# Editing an antibody Fv against a PqqD family protein

The target was a PqqD family protein from Rhodobacterales.

Target sequence: MKLSLHDIIEKREHQLEADIGPETLMMRVESGHYFSVEETGQAIWRSIEGSTSVSGIIDLLLAEYDVDRGICEVQTMSFLNDLLDHGLIIRVGTNETLSGSGE

Starting Fv, with heavy (HC) and light (LC) chains each numbered sequentially: VH: QVQLVQSGAEVKKPGASVKLSCKASGFTGKRRIISWVRQAPGQGLEWMGEILLKDGETNYAQKFQGRVTITADTSTSTAYMELSSLRSEDTAVYYCARVLQIPNFRGRHHFYALFGSWGQGTLVTVSS VL: DIQMTQSPSSLSASVGDKVTITCHASQGISNYLAWYQQKPGKAPKPLIYAASNLLSGVPSRFSGGGSGADYTLTISSLQPEDFATYYCQQDYDYPYTFGQGTKVEIK

This is the structural model for those sequences.
Amino acid sequence: MKLSLHDIIEKREHQLEADIGPETLMMRVESGHYFSVEETGQAIWRSIEGSTSVSGIIDLLLAEYDVDRGICEVQTMSFLNDLLDHGLIIRVGTNETLSGSGE
Amino acid sequence: QVQLVQSGAEVKKPGASVKLSCKASGFTGKRRIISWVRQAPGQGLEWMGEILLKDGETNYAQKFQGRVTITADTSTSTAYMELSSLRSEDTAVYYCARVLQIPNFRGRHHFYALFGSWGQGTLVTVSS
Amino acid sequence: DIQMTQSPSSLSASVGDKVTITCHASQGISNYLAWYQQKPGKAPKPLIYAASNLLSGVPSRFSGGGSGADYTLTISSLQPEDFATYYCQQDYDYPYTFGQGTKVEIK
């Protein structure tokens, strides 16, 4: 199941992490498969502390980099879905969305 | 939307200098970067250098080191490129371009750099 | 400096043809590669970043591929408006460098 901009995520428990030079290596204990990140990916990974909103991560990137919102969303969502597919993060909720009252 | 408006065409003699301007509007984010790229008649594209508008940090192609100076006025969001000791080979259209910074999460660099928006170009003709 | 060599330098093709342009870098550039289209008298227009990511508004007949030091731009069914010169550009290391260009003529 793919993430949406309104999802809230957390790091999953029971994984090993190690910093190796410019990279962070993460490994699922059960499978022995690993995933690595550098630079911006490492910073995003470290910024996930408890419950973290997907849209909040994107807003931080847009504040730092000169990039169009659409491009930033596509690239960020691709990265976060990779983390989800590797079992490194989980979806723990959804922000209250545009449940528009129209009032 | 980012818009880049360049100064008008110039005609110079060999040995002179030229200073071109590029006024930028519509930038987002803290890291606003303008590159200068030139194209001689019938030739390809050649990156000359760039400036980070916020602090004036520059990078130059070694070919132009010592002849090119790129500066910025942050109050007007204007970048400048000055090329000295002009030769006939410097006859070209000079473009400024916005460097789009696309976040890179698993690579060596923080972003992919893309020349996303270009000014209209300024023809500089160097003739004796 | 990373040298970028495009092939061919020019080509003529008919509307509807598949066109492939190659770009060779003098070293591996890890997909730090962009493609641009330039029509006569105009500034270049970006088409693709990171080797294969198509920019919004670029027709889907354009695609990018490759890895390491060798990359391709493909136009699956050439249209009359695709008459232009195409450039690859690496953003792996300073100075950023372009290929010499590939002129595509419709004939």

All structures and outcomes here were computed, and none was measured in an assay.

## Step 1: Isoleucine in place of HC Leu100, leucine in place of LC Tyr32

Tighter binding was computed for isoleucine in place of HC Leu100 together with leucine in place of LC Tyr32. In CDR-H3, isoleucine lay against target Val67 as leucine had, while neither residue at LC position 32, in CDR-L1, touched the target consistently.

HC Pro103 gained contact with target Leu61 and Tyr65, and HC Arg106 left target Phe35 and Phe79 for a hydrogen bond to Ser78. The loop may have resettled, though neither edit could be credited alone. Both entered the parent sequence, the best design so far and the basis for the next step.

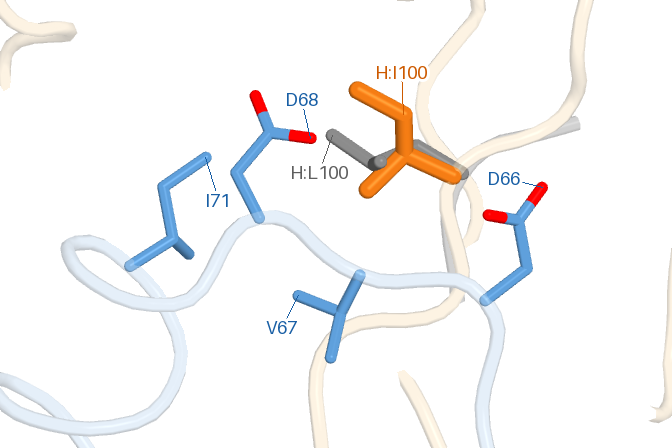
Isoleucine (orange, new) in place of HC Leu100 (gray, old), with target Asp66, Val67, Asp68 and Ile71 in blue. These views use one predicted model apiece and draw its polar contacts as dashes; the text follows the consensus of the predictions, so the two can differ.

## Step 2: Tyrosine in place of HC Gly29

With tyrosine in place of HC Gly29, the Fv was predicted to bind far more loosely. This CDR-H1 glycine had only grazed target Leu62, Ala63, Tyr65 and Asp66. A rigid ring may have been hard to accommodate there, but the variant had no reliable pose to show it. The edit was dropped.

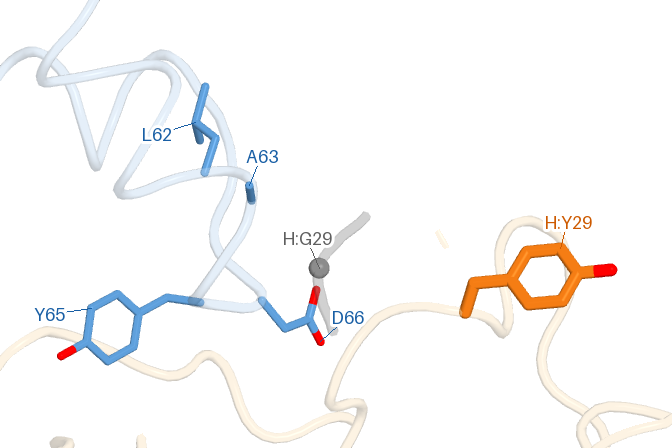
Tyrosine in place of HC Gly29, overlaid on the parent's pose beside target Leu62, Ala63, Tyr65 and Asp66.

## Step 3: Glycine in place of HC His109

Modelled engagement faded sharply with glycine in place of HC His109, and histidine stayed. This CDR-H3 residue had no lasting target contact, and the variant could not be placed confidently, so contacts did not explain the loss. Glycine possibly made the loop too flexible.

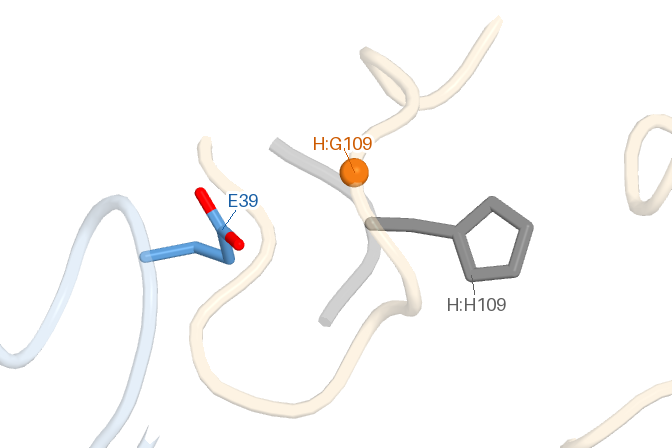
Glycine in place of HC His109, overlaid on the parent's pose near target Glu39.

## Step 4: Tyrosine in place of HC Arg106

The computation gave tighter binding for tyrosine in place of HC Arg106, in CDR-H3. Arginine had formed a hydrogen bond to target Ser78 and a salt bridge with Asp82. Tyrosine hydrogen-bonded to that aspartate and also rested against target Phe79. A ring with a polar tip apparently suited this meeting of aromatic and acidic surface, and the edit joined the parent sequence.

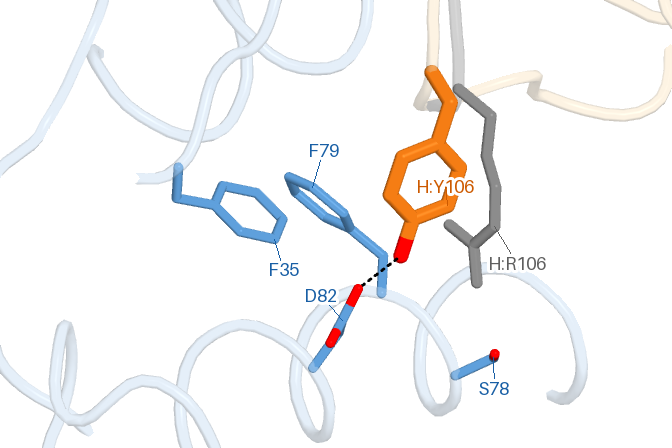
Tyrosine in place of HC Arg106, with target Phe35, Ser78, Phe79 and Asp82.

## Step 5: Tyrosine in place of HC Phe111

With tyrosine in place of HC Phe111, the Fv was predicted to bind much like the parent sequence. Either ring at this CDR-H3 position lay against target Tyr65, and the added hydroxyl seemed to offer little. Phenylalanine was retained.

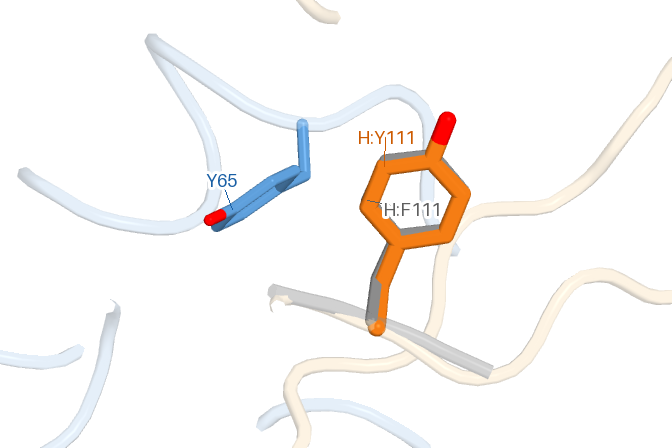
Tyrosine in place of HC Phe111, beside target Tyr65.

## Step 6: Leucine in place of HC Phe111

Predicted engagement fell steeply with leucine in place of HC Phe111, and the edit was discarded. Leucine still reached target Tyr65, but HC Pro103 lost target Leu61 and Tyr65, and HC His110 lost its hydrogen bond to target Glu39. Since tyrosine had been tolerated, a flat aromatic ring here probably helped position the surrounding loop.

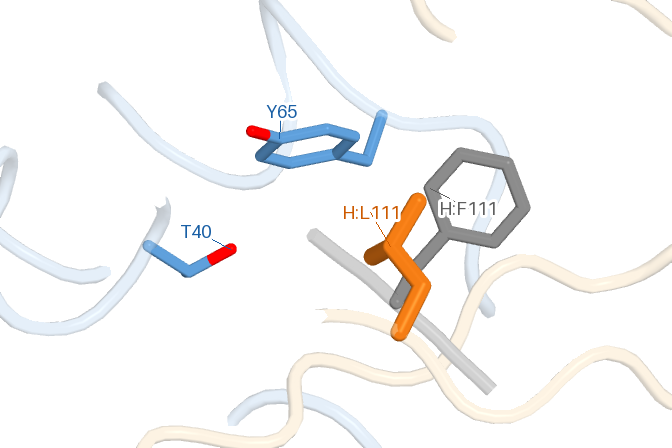
Leucine in place of HC Phe111, with target Thr40 and Tyr65.

## Step 7: Phenylalanine in place of HC Ile102, leucine in place of HC Gly107

Much weaker binding was computed for phenylalanine in place of HC Ile102 with leucine in place of HC Gly107, both in CDR-H3. Isoleucine had covered target Ile71 and Gln75, whereas phenylalanine met Leu61, Val67, Cys72 and Gln75. HC position 107 still only brushed target Glu38.

Despite new contacts elsewhere, HC Pro103 lost target Leu61 and Val67, and HC Gln101 lost its backbone hydrogen bond with target Asp66. The ring may have displaced the proline, although the edits were not separated. Neither was kept.

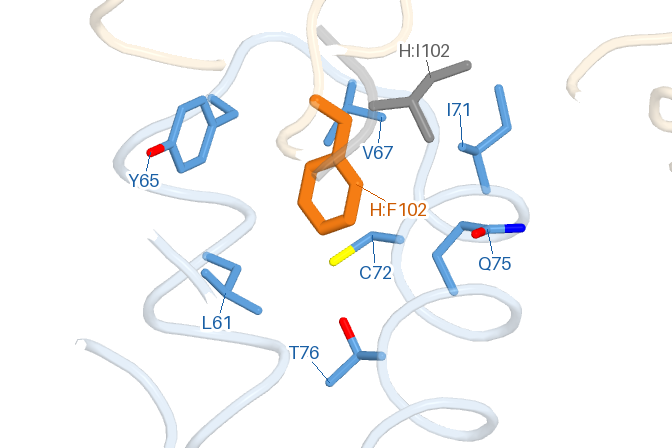
Phenylalanine in place of HC Ile102, among target residues including Leu61, Val67, Ile71, Cys72 and Gln75.

## Step 8: Arginine in place of LC Tyr49

With arginine in place of LC Tyr49, the Fv was predicted to bind much more loosely, so tyrosine remained. This framework residue had lain against target Ile71 and Gln75 and hydrogen-bonded to the latter. Arginine kept only the Ile71 contact, and HC Pro103 lost target Leu61 and Tyr65. A flexible, charged chain seemed a poor substitute for the ring and hydroxyl against this helix.

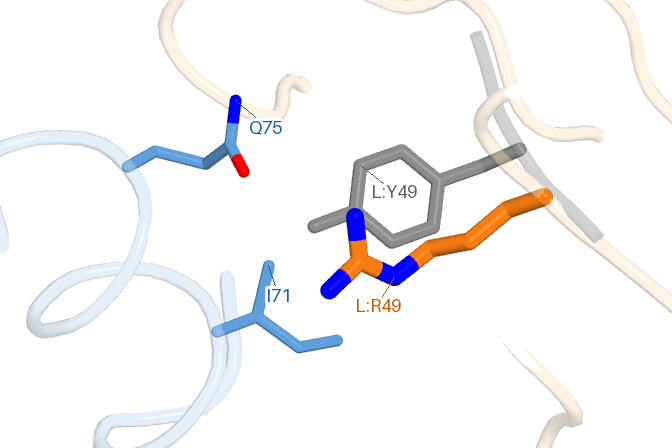
Arginine in place of LC Tyr49, with target Ile71 and Gln75.

## Step 9: Lysine in place of HC His110

Modelled engagement intensified greatly with lysine in place of HC His110, and this CDR-H3 edit entered the parent sequence. Both residues lay against target Glu39 and bonded through their backbone to target Thr40. Histidine's hydrogen bond to Glu39 disappeared, so contacts alone did not explain the gain. Lysine's positive charge may have complemented target Glu38 and Glu39, though no salt bridge appeared.

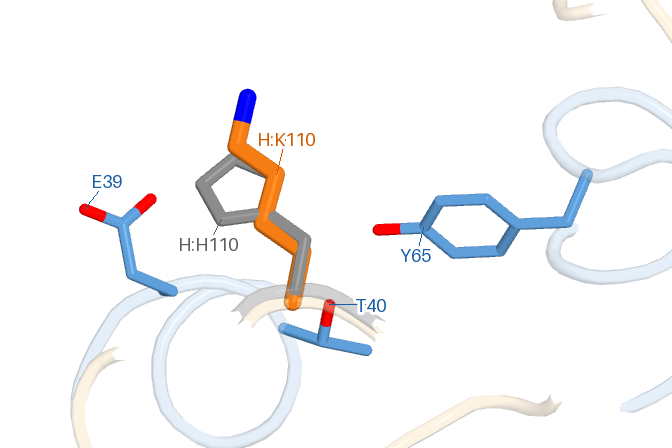
Lysine in place of HC His110, with target Glu39, Thr40 and Tyr65.

## Step 10: Valine in place of HC Phe105

The computation gave far weaker binding for valine in place of HC Phe105. This CDR-H3 ring had nestled among target Thr40, Gly41, Ile44, Leu61, Gln75, Thr76 and Phe79. Valine reached only Phe79, presumably leaving a largely hydrophobic pocket between the helices unfilled. The edit was rejected.

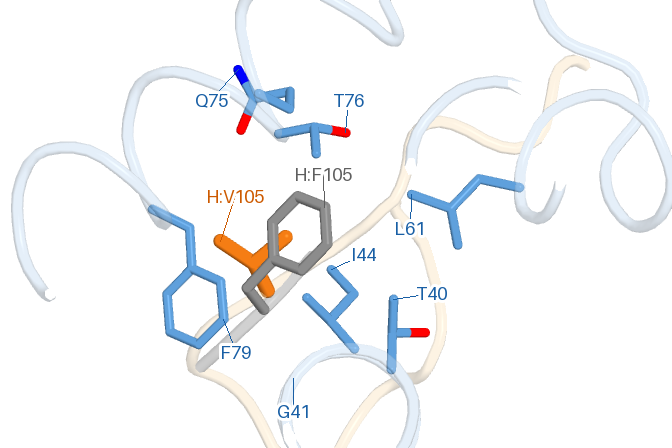
Valine in place of HC Phe105, with target Thr40, Gly41, Ile44, Leu61, Gln75, Thr76 and Phe79.

## Step 11: Serine in place of HC Lys110, leucine in place of HC Phe111

With serine in place of HC Lys110 and leucine in place of HC Phe111, predicted binding was far looser. Their contacts with target Glu39, Thr40 and Tyr65 persisted, but HC Pro103 again lost target Leu61. Leucine alone had already been costly, so the price of removing the charge remained unknown. Both edits were dropped.

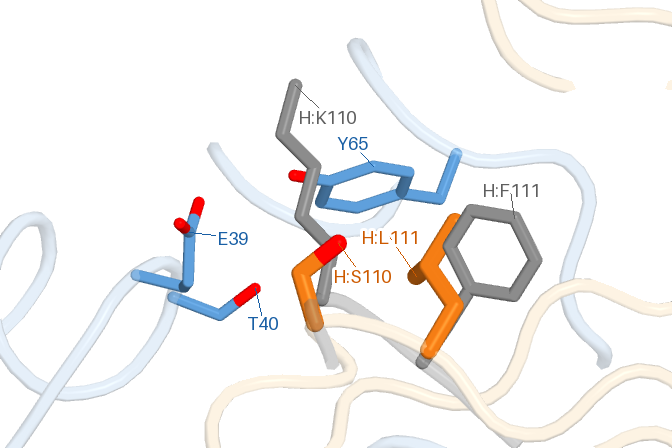
Serine in place of HC Lys110 and leucine in place of HC Phe111, with target Glu39, Thr40 and Tyr65.

## Step 12: Tyrosine in place of HC Phe27, tryptophan in place of HC Gln101

Predicted engagement faded greatly with tyrosine in place of HC Phe27 and tryptophan in place of HC Gln101. The CDR-H1 phenylalanine had merely skimmed target Asp66, while the CDR-H3 glutamine had lain against target Tyr65 and paired backbones with Asp66. The variant gave no dependable pose, neither edit could be singled out, and neither was kept.

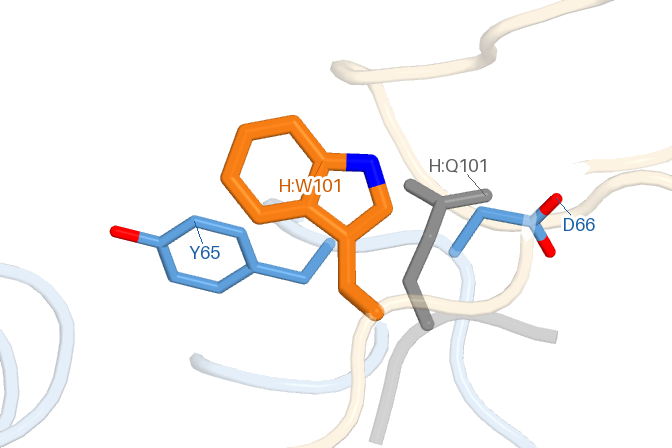
Tryptophan in place of HC Gln101, with target Tyr65 and Asp66.

## Step 13: Asparagine in place of HC Val99, leucine in place of HC Pro103

Far weaker binding was computed for asparagine in place of HC Val99 with leucine in place of HC Pro103, and both were discarded. Valine had scarcely met target Asp66, whereas proline had sat against target Leu61 and Val67. Losing proline's rigidity may have unsettled CDR-H3, but the paired edits and an uncertain pose left the cause open.

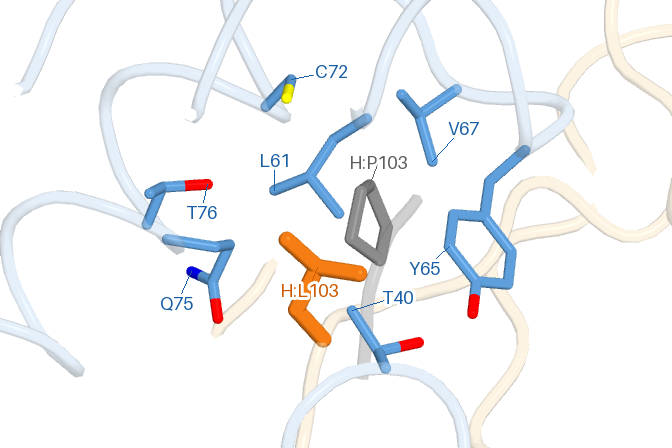
Leucine in place of HC Pro103, among target residues including Leu61, Tyr65 and Val67.

## Step 14: Tyrosine in place of HC Gln101

With tyrosine in place of HC Gln101, the Fv was predicted to bind far more loosely, and glutamine stayed. As with tryptophan, no trustworthy pose emerged. Together the results suggested that a bulky ring could not sit beside target Tyr65 while preserving the backbone bond to Asp66.

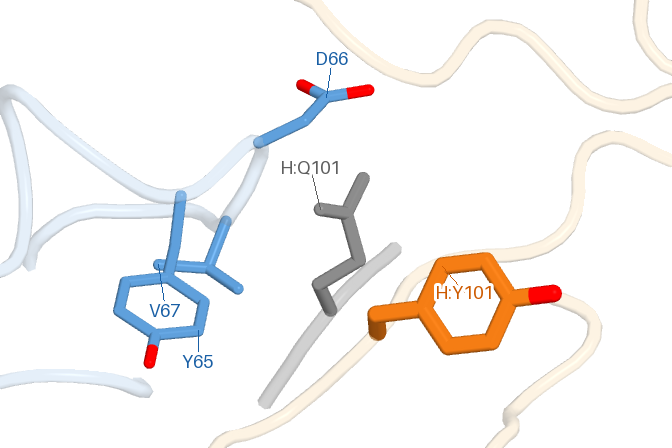
Tyrosine in place of HC Gln101, with target Tyr65, Asp66 and Val67.

## Step 15: Tyrosine in place of HC Phe27, threonine in place of HC Arg31

Modelled engagement remained about steady with tyrosine in place of HC Phe27 and threonine in place of HC Arg31. Arginine had paired backbones with target Glu64 and lain against Glu64 and Tyr65. Threonine only grazed target Asp66, and tyrosine made no lasting contact.

HC Arg32 gained hydrogen bonds to the backbone of target Ala63 and Glu64, perhaps offsetting losses that included the salt bridge between HC Arg98 and target Asp68. Neither edit was adopted.

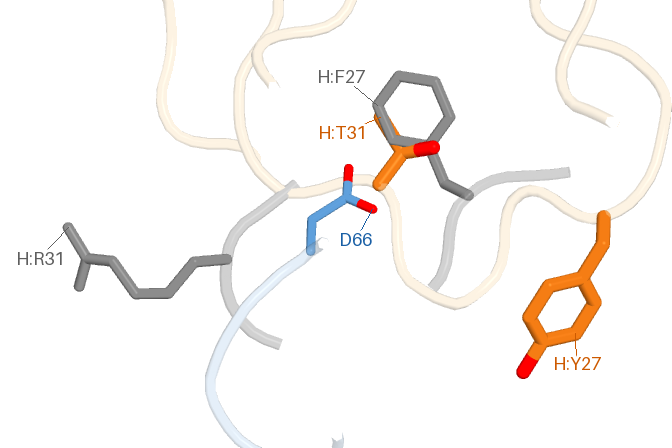
Threonine in place of HC Arg31 and tyrosine in place of HC Phe27 near target Asp66, with the parent overlaid on the new pose.

## Step 16: Leucine in place of HC Gly29

Essentially unaltered binding was computed for leucine in place of HC Gly29, so glycine was retained. Leucine made no stable contact with the stretch that glycine had grazed. HC Lys30 and Arg31 lost backbone bonds to target Ala63 and Glu64, respectively, while gains included a salt bridge from HC Arg32 to target Asp66. CDR-H1 apparently could rearrange around leucine, although tyrosine had fared badly in an earlier parent.

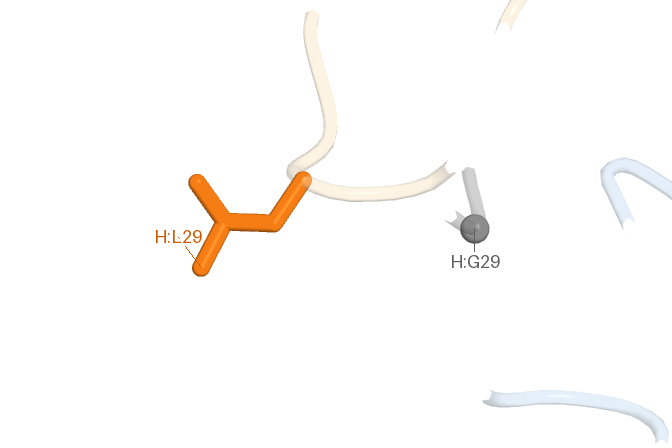
Leucine in place of HC Gly29, with the parent overlaid on the new pose.

## The resulting design

The best design came from step 9 and was predicted to bind far more tightly than the start, with a confidently modelled interface. It carried HC Ile100, Tyr106 and Lys110, and LC Leu32.

Final sequence: VH: QVQLVQSGAEVKKPGASVKLSCKASGFTGKRRIISWVRQAPGQGLEWMGEILLKDGETNYAQKFQGRVTITADTSTSTAYMELSSLRSEDTAVYYCARVIQIPNFYGRHKFYALFGSWGQGTLVTVSS VL: DIQMTQSPSSLSASVGDKVTITCHASQGISNLLAWYQQKPGKAPKPLIYAASNLLSGVPSRFSGGGSGADYTLTISSLQPEDFATYYCQQDYDYPYTFGQGTKVEIK

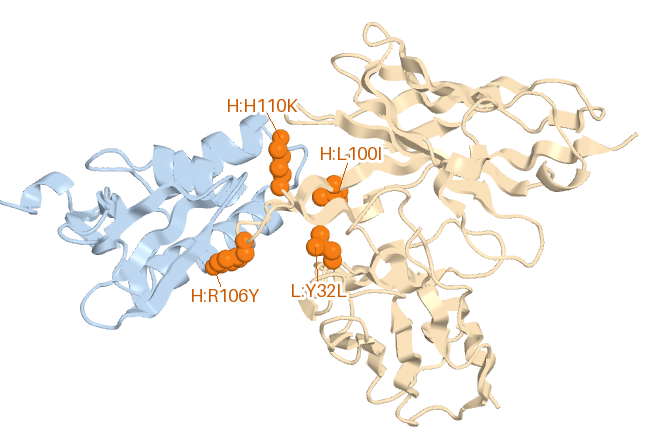
The final complex, with the target pale blue, the Fv pale orange and side chains that differ from the start as orange spheres.

## What the predictions favored

CDR-H3 carried most of the interface. The predictions favored aromatic rings at HC Phe105 in the pocket between helices, HC Tyr106 beside target Phe79 and Asp82, HC Phe111 (or tyrosine) against target Tyr65, and LC Tyr49 against target Ile71 and Gln75. They strongly preferred lysine to histidine at HC position 110, beside acidic target Glu39.

HC Ile100, Ile102 and Pro103 supplied compact nonpolar cover for target Leu61, Val67 and Ile71, while HC Thr28, Arg98 and the Gln101 backbone gave target Asp66 polar partners. CDR-H1 tolerated some change without benefit.

The predictions disfavored replacing the rings at HC 105, HC 111 or LC 49 with the nonaromatic residues tried, adding rings at HC 29 or 101, and putting glycine at HC 109. Paired edits involving HC Ile102 or Pro103 also fared badly, suggesting that a binder for this target should preserve the shape of CDR-H3 as well as its contacts.